# Changing a nanobody against a DUF600 protein

The starting design was a 119-residue nanobody set against a helix, a strand and nearby loops of a DUF600 domain-containing protein from *Capnocytophaga canimorsus*.

Target: MNTIEKHLTELCKKAIGEVSSEYWENISINITAIRKFVEVKAFYEEKGNFISFGSDVAFEALKLREEMYKLSPEKGAWFSAFLTIESNGQFHTHFEYDEKPKFDIEPSKEKYIDDLKTFPREEHLIPQWLKDIINS

Starting nanobody: QVQLQESGGGLVQSGGSLRLSCAASRNLLSFAKMGWYRQAPGNQRELVASINFNGKIRYVDSVKGRFTISRDIAENTVYLQMNSLNPEDTAVYYCKGEEVGSQRLHRYWGKGTQVTVSS

This is the structural model for those sequences.
């Protein structure tokens, strides 16, 4: 198991361990991250109901973000991660490098600047919304 | 893959005790959520107790205070101590393992062990 898979597995293990139901049908874990500012929104589905749960995976998310950056530094670091686990056990993951992350509490301009300094990317891979924030 | 083997079932009088064991064929317990489920005839299989890889334990309300789940990681074995048994506890008891793997959960079930509680 490579380093990325290990960190992803640890994140998923910790999140699944917070689910109080033994009969969930789907688990969704949505993460936004800029520097050390992380929001985690987690839900599971059971009998047609969507139930939010608390998940203390901010540290694991930051480690995953750092390790993924090390592997492909030209792309920078992802801003959002969308993880789902189906009832059959199948995982689905999507890491979003381009769309602006949706925070409930918007990080300051300085956080975005610091993030790009910490996780630089090639100029043509910097999304316009981030250029706009930095130059505002 | 992983094999789970239950033992310790049998016939016991109401008020009695049994200890169930579930042996895993490899080092599983450090990485997996383990659980005991039961199924009586005509009913759905239901959770009895579970223990997560981090040691967090859950019980269904009907067994709280009577049943105790535990594990011995070195022996790859999870246990269910069943005290103050009553006829409503009669069921086939199954061991379940749930391991987070690369890109999926893996689930393992034992074949079950019969527990019968006579009045």
């Amino acid at each position: 198991m490579n380093t990325i898979e290990k960190h992803l597995t640890e994140l998923c293990k910790k999140a699944i361990g917070e689910v109080s139901s033994e009969y969930w049908e789907n688990i969704s874990i949505n993460i936004t991250a800029i520097r050390k500012f992380v929001e985690v929104k987690a839900f599971y589905e059971e009998k047609g109901n969507f139930i939010s749960f608390g998940s203390d995976v901010a540290f694991e998310a930051l480690k995953l973000r750092e390790e993924m950056y090390k592997l492909s530094p030209e792309k920078g670091a992802w801003f959002s991660a969308f993880l789902t686990i189906e009832s059959n056990g199948q995982f689905h993951t999507h890491f979003e490098y381009d769309e602006k992350p949706k925070f409930d509490i918007e990080p300051s301009k300085e956080k975005y600047i610091d993030d790009l300094k910490t996780f630089p990317r090639e100029e043509h891979l910097i999304p316009q919304w981030l250029k706009d924030i930095i130059n505002s | 893959q992983v094999q789970l083997q239950e033992s310790g079932g049998g016939l016991v009088q109401s008020g009695g005790s049994l200890r169930l064991s579930c042996a895993a064929s490899r080092n599983l317990l450090s990485f997996a959520k383990m659980g005991w489920y039961r199924q009586a005839p005509g009913n759905q299989r239901e959770l009895v107790a579970s223990i997560n890889f981090n040691g967090k334990i859950r019980y269904v309300d009907s067994v709280k205070g009577r049943f105790t789940i535990s594990r011995d990681i070195a022996e790859n074995t999870v246990y269910l101590q069943m005290n103050s048994l009553n006829p409503e506890d009669t069921a086939v008891y199954y061991c379940k393992g749930e391991e987070v793997g690369s890109q999926r959960l893996h689930r393992y079930w034992g074949k079950g062990t019969q527990v019968t509680v006579s009045s």

Numbering runs sequentially along each chain rather than by an antibody scheme. In the nanobody's CDR3, V100 and L105 rested on a largely hydrophobic patch around target F91. K33 in CDR1 and S50 in CDR2 engaged target E22, while F53 in CDR2 leaned on target K13.

Every structure and outcome here was predicted by computer, not measured. Each trial changed the best nanobody so far, called the reference.

## Trial 1: V100L

With V100L, predicted association was strongly disfavored relative to the reference. The valine had nestled against target T9, K13 and F91, and the variant could not be placed reliably. The site may lack room for leucine's longer reach.

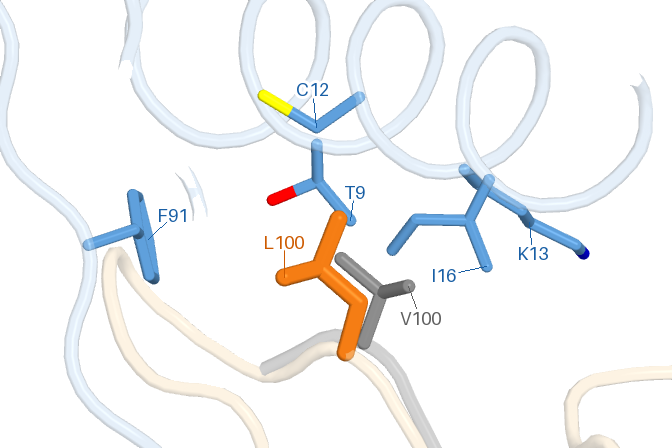
V100L beside target T9, K13 and F91, with the old side chain gray, the new one orange and target residues blue. The close-ups each come from a single predicted structure, whose polar contacts are dashed; the text follows the consensus of the predictions, so the two can differ.

## Trial 2: S30P, R58K and L105F

After S30P, R58K and L105F, modelled binding was sharply reduced. S30 had grazed target K13, R58 had hydrogen-bonded to the target's V19 backbone, and L105 had sat among target I16, W24, I85, G89 and F91. No convincing complex emerged. Phenylalanine may have crowded that pocket, but the changes cannot be separated.

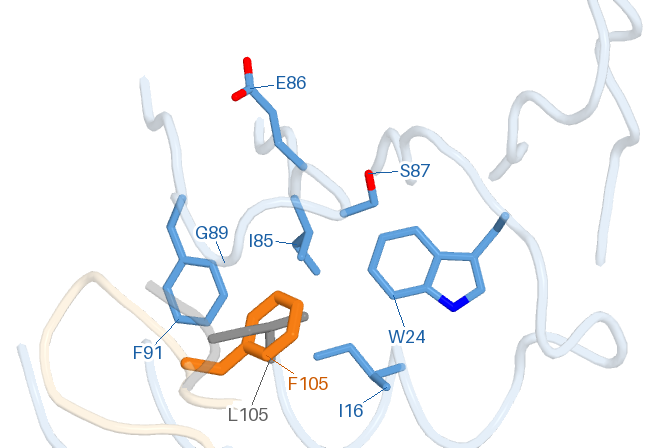
L105F among target I16, W24, I85 and F91.

## Trial 3: Q103N

The computed verdict on Q103N was steady binding, so the reference stayed. Both residues made a backbone-to-backbone hydrogen bond with target F91, which plausibly made side-chain length unimportant.

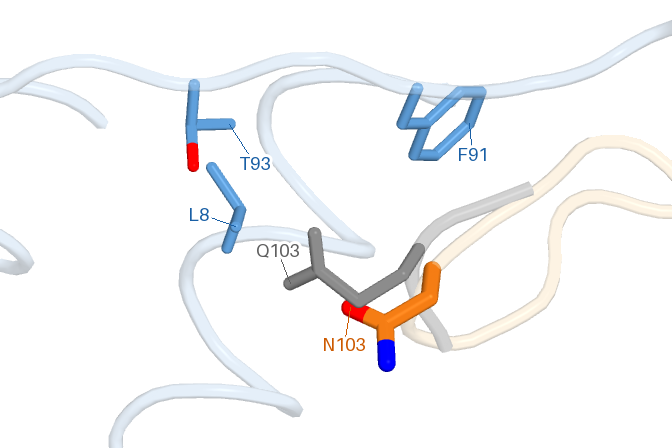
Q103N near target L8, F91 and T93.

## Trial 4: F53T

For F53T, expected binding was about the same, and the change was not kept. Threonine only brushed target K13, where the ring had rested. Binder L47 gained packing against target Y23 while binder R104 lost it against target G89, perhaps an even trade overall.

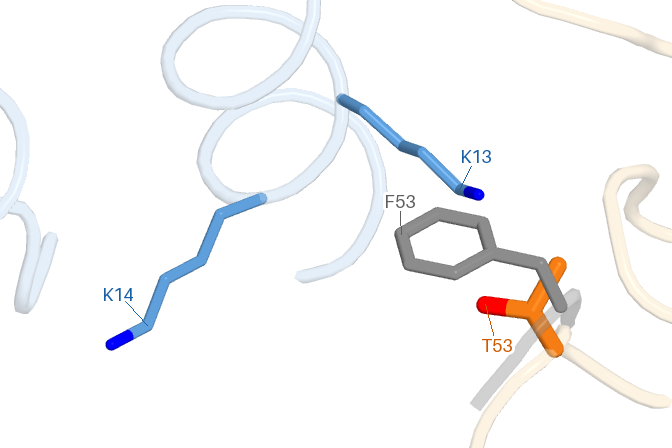
F53T beside target K13 and K14.

## Trial 5: S102R

S102R had no appreciable effect on predicted binding and was left behind. Serine had hardly reached target M1 and E5, whereas arginine lay against E5 and formed a salt bridge. Binder R104 again lost its packing with target G89. Surface salt bridges often gain little because water competes for both charges.

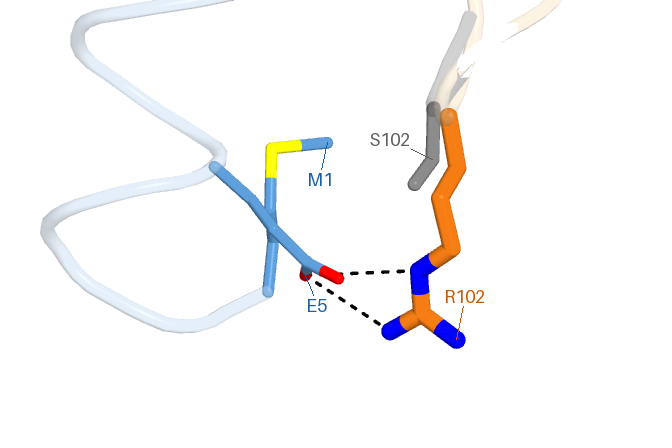
S102R near target M1 and E5.

## Trial 6: S50N

With S50N, modelled association was on par with the reference, which remained in place. Asparagine preserved serine's hydrogen bond to target E22, suggesting that either small polar group could serve.

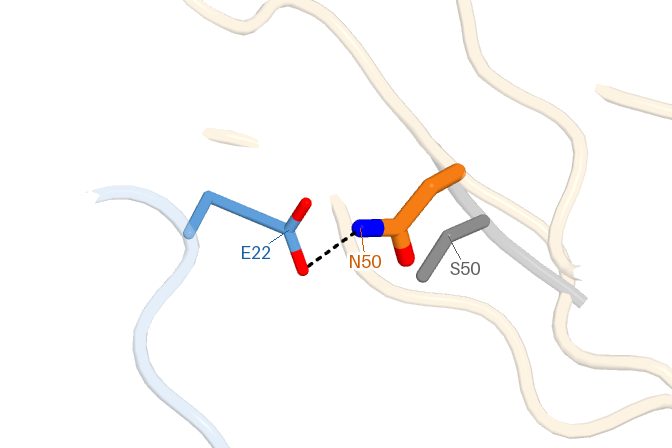
S50N beside target E22.

## Trial 7: R107Y

After R107Y, predicted binding fell steeply. Arginine had hydrogen-bonded to the backbone of target S87, and the variant had no dependable placement. A rigid ring may be a poor substitute for a long, flexible hydrogen-bond donor.

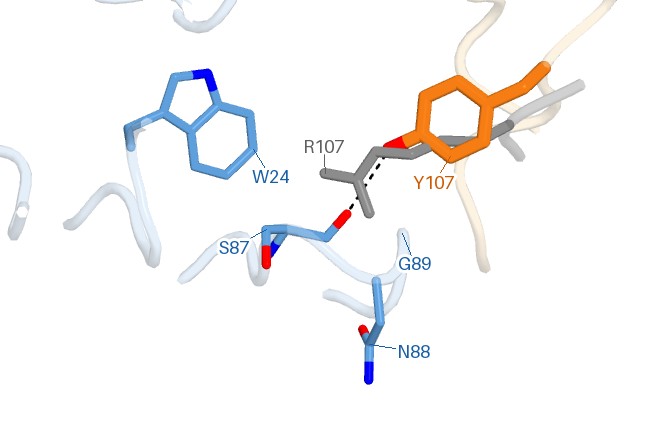
R107Y near target W24, S87 and N88.

## Trial 8: K33H

The computed verdict on K33H was worse binding. Lysine had formed a salt bridge with target E22, and with histidine the complex became uncertain. Shorter and mostly neutral, histidine probably could not play the same part.

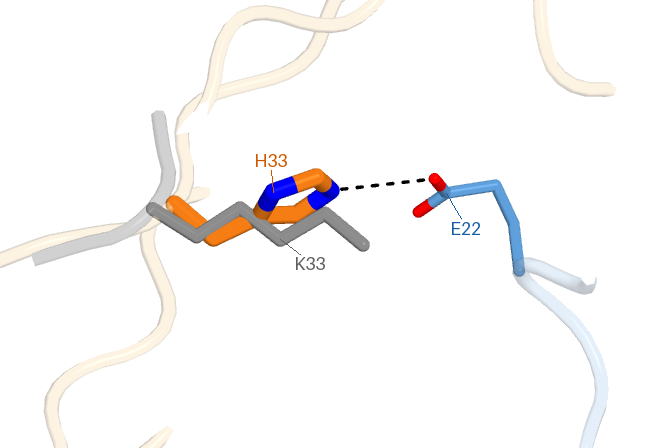
K33H beside target E22.

## Trial 9: N54R, E98L and Q103N

For N54R, E98L and Q103N together, predicted binding was much higher, and this became the reference. N54 had lacked a consistent partner, but R54 lay against target K14 despite their like charges. Position 98 skimmed target I16 before and after, and N103 lost the backbone bond to target F91. Elsewhere, binder L29 gained a backbone hydrogen bond to target K13, and binder A32 settled against target K13 and I16.

Q103N alone had been neutral, which points toward the other changes without isolating either. Arginine's reach may have helped, as may removing a charge near hydrophobic target I16.

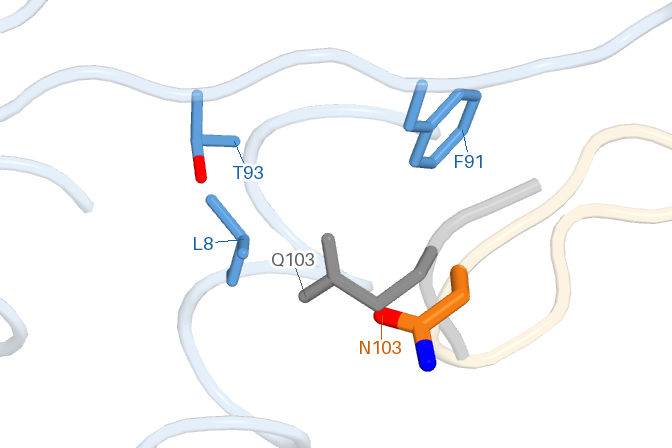
Q103N with target L8, F91 and T93.

## Trial 10: R107L

R107L weakened predicted binding. The hydrogen bond to the target's S87 backbone vanished and leucine found no lasting contact, although binder L105 gained packing against target F91. Together with R107Y, this suggested that arginine's polar tip mattered.

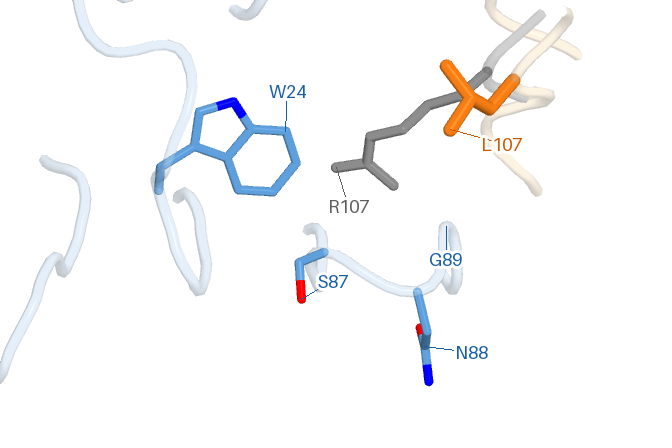
R107L near target W24, S87 and N88.

## Trial 11: F53V, R54N and N103L

With F53V, R54N and N103L, computed association was heavily disfavored relative to the reference. F53 had covered target K13 and K14, R54 had also met K14, and N103 had lightly touched target G89 and F91. The variant's position was unresolved. Undoing N54R is a plausible cause, but the other changes could share the blame.

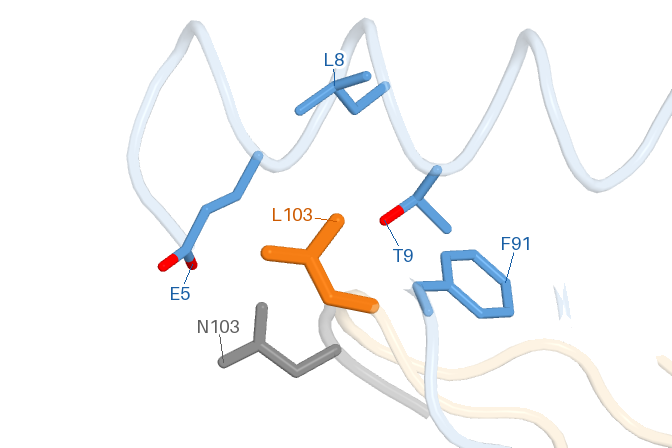
N103L among target E5, L8, T9 and F91.

## Trial 12: S102D

After S102D, modelled binding improved, and the change joined the reference. Serine had rested against target E5, while aspartate held no consistent contact, and binder R104 lost packing with target G89. These contacts do not explain the gain.

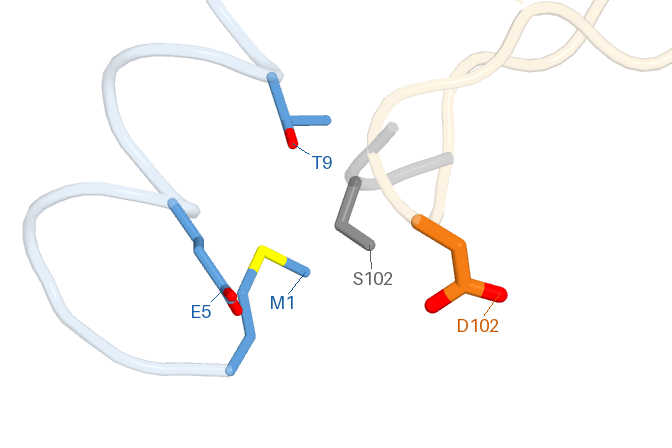
S102D near target M1, E5 and T9.

## Trial 13: N52R

The predicted verdict on N52R was far worse binding. Arginine still lay against target G17 but lost asparagine's hydrogen bond to its backbone. Binder K96 gained a salt bridge with target E22, but binder R54 lost one it had by then formed with target E18. Binder L47 and V100 also lost packing against target E22 and C12, respectively. The larger side chain seems to have disturbed the wider fit.

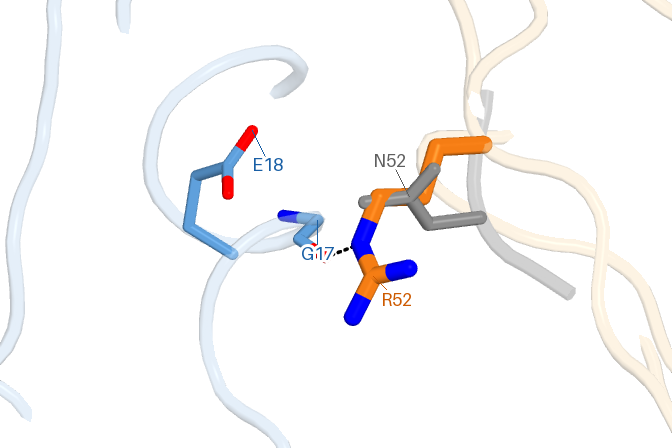
N52R beside target G17 and E18.

## Trial 14: R54K

For R54K, expected binding was much lower. Arginine had been paired with target E18, and the lysine variant gave no trustworthy complex. Charge alone was apparently insufficient, perhaps because arginine reaches farther and offers more ways to hydrogen-bond.

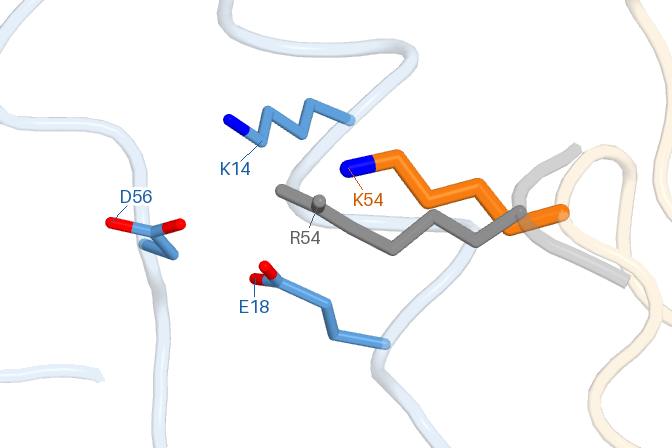
R54K near target K14, E18 and D56.

## Trial 15: K33S

K33S greatly weakened computed binding. Lysine had stretched across target G17, bonded to the target's V19 backbone and paired with target E22. The variant could not be positioned with confidence, and serine was probably too short to span those partners.

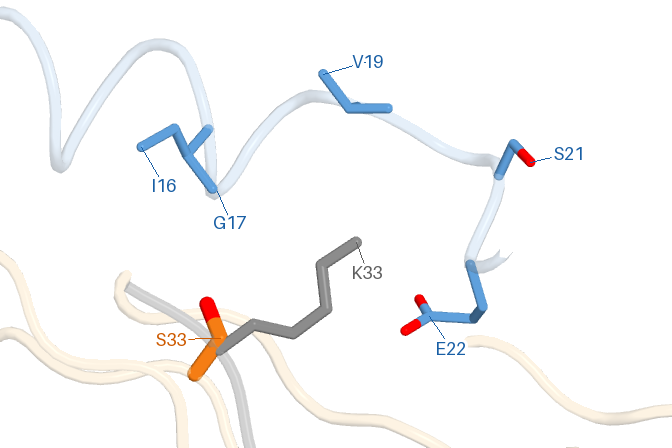
K33S laid onto the earlier design's pose, near target G17, V19 and E22.

## Trial 16: A32W, L105V and R107L

With A32W, L105V and R107L, predicted association fell far below the reference. A32 had fitted against target K13 and I16, L105 had occupied the pocket by target W24, and R107 had bonded to target S87. No reliable arrangement was found. R107L had already hurt alone, and a bulky tryptophan or an underfilled pocket may have added to the cost.

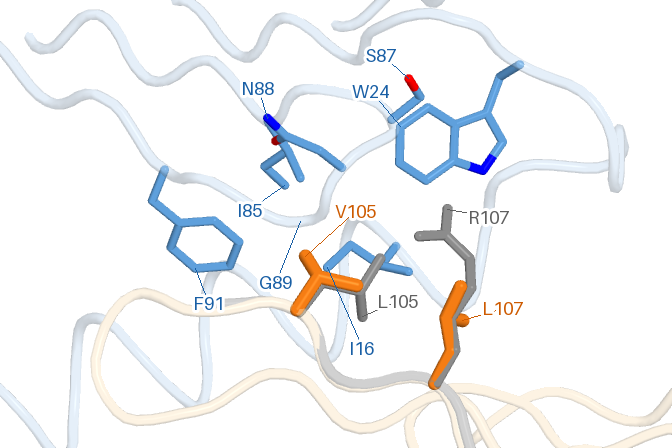
L105V and R107L laid onto the earlier design's pose, near target I16, W24, I85 and S87.

## Trial 17: F53Q

After F53Q, modelled binding dropped sharply. The ring had lain across target K13, K14 and G17, and glutamine left the placement in doubt. A flexible amide may suit the lysines' hydrocarbon stems poorly. Polarity is unlikely to be the whole story, since threonine had been tolerated in the starting design.

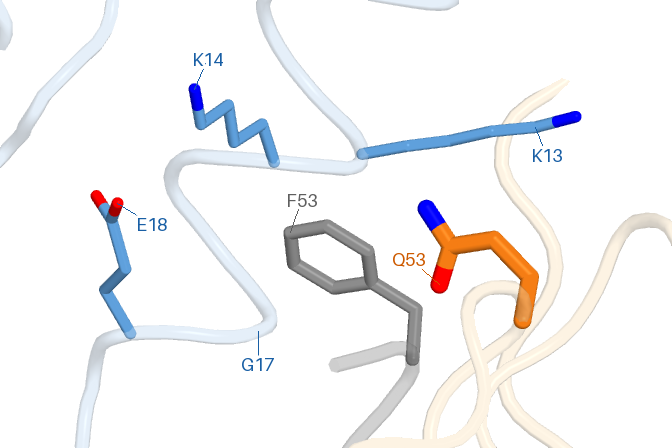
F53Q beside target K13, K14 and G17.

## Trial 18: F53I

The computed verdict on F53I was improved binding, and it became the reference. Isoleucine kept the packing against target K13 and K14 but gave up target G17. Binder R54 gained packing against target K14 and D56 and a hydrogen bond to the latter's backbone, while binder L47 and V100 lost packing with target E22 and C12. A compact hydrophobic residue may have let the neighboring arginine settle better.

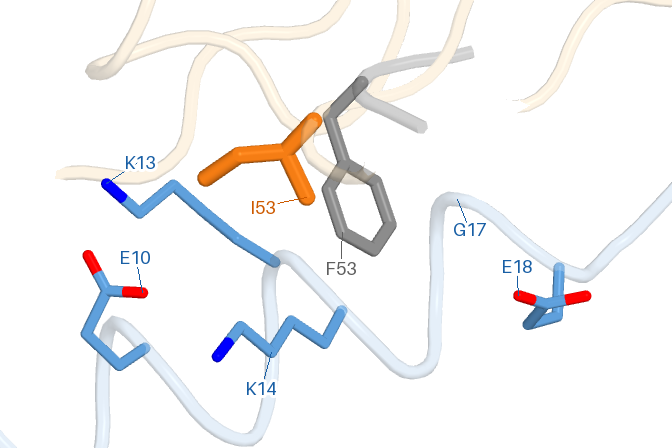
F53I beside target K13, K14 and G17.

## The resulting design

The best design carried F53I, N54R, E98L, S102D and Q103N, and its predicted binding was far better than the start's, with a confidently modelled interface.

Final nanobody: QVQLQESGGGLVQSGGSLRLSCAASRNLLSFAKMGWYRQAPGNQRELVASINIRGKIRYVDSVKGRFTISRDIAENTVYLQMNSLNPEDTAVYYCKGLEVGDNRLHRYWGKGTQVTVSS

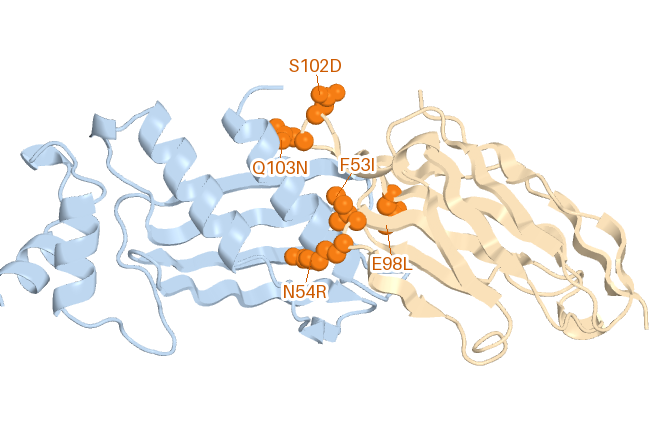
The whole final complex, with the target pale blue, the binder pale orange and side chains that differ from the start as orange spheres.

## What this target wants from a binder

At the hydrophobic patch, the predictions favored keeping aliphatic residues of the original size: binder V100 against target T9, K13 and F91, and binder L105 against target W24, I85 and G89. Beside them, arginine was preferred at binder position 107, reaching the target's S87 backbone.

Along the helix, they favored binder N52 bonding to target G17, isoleucine at 53 against target K13 and K14, and arginine at 54 engaging target E18 and nearby backbone. Lysine was preferred at binder position 33, although in the final model it bonded to target V19, leaving target E22 to binder Y37 and K96.

Binder positions 50 and 103 tolerated conservative polar changes. Aspartate was favored at 102 for unclear reasons, given that it ended up near the like charge of target E5.

The predictions argued against extra length at binder positions 52 and 100, glutamine at 53, shorter residues at 33, and leucine or tyrosine at 107. Even lysine for arginine at 54 was costly, so matching a site's charge or hydrophobicity appeared insufficient without the shape and reach to go with it.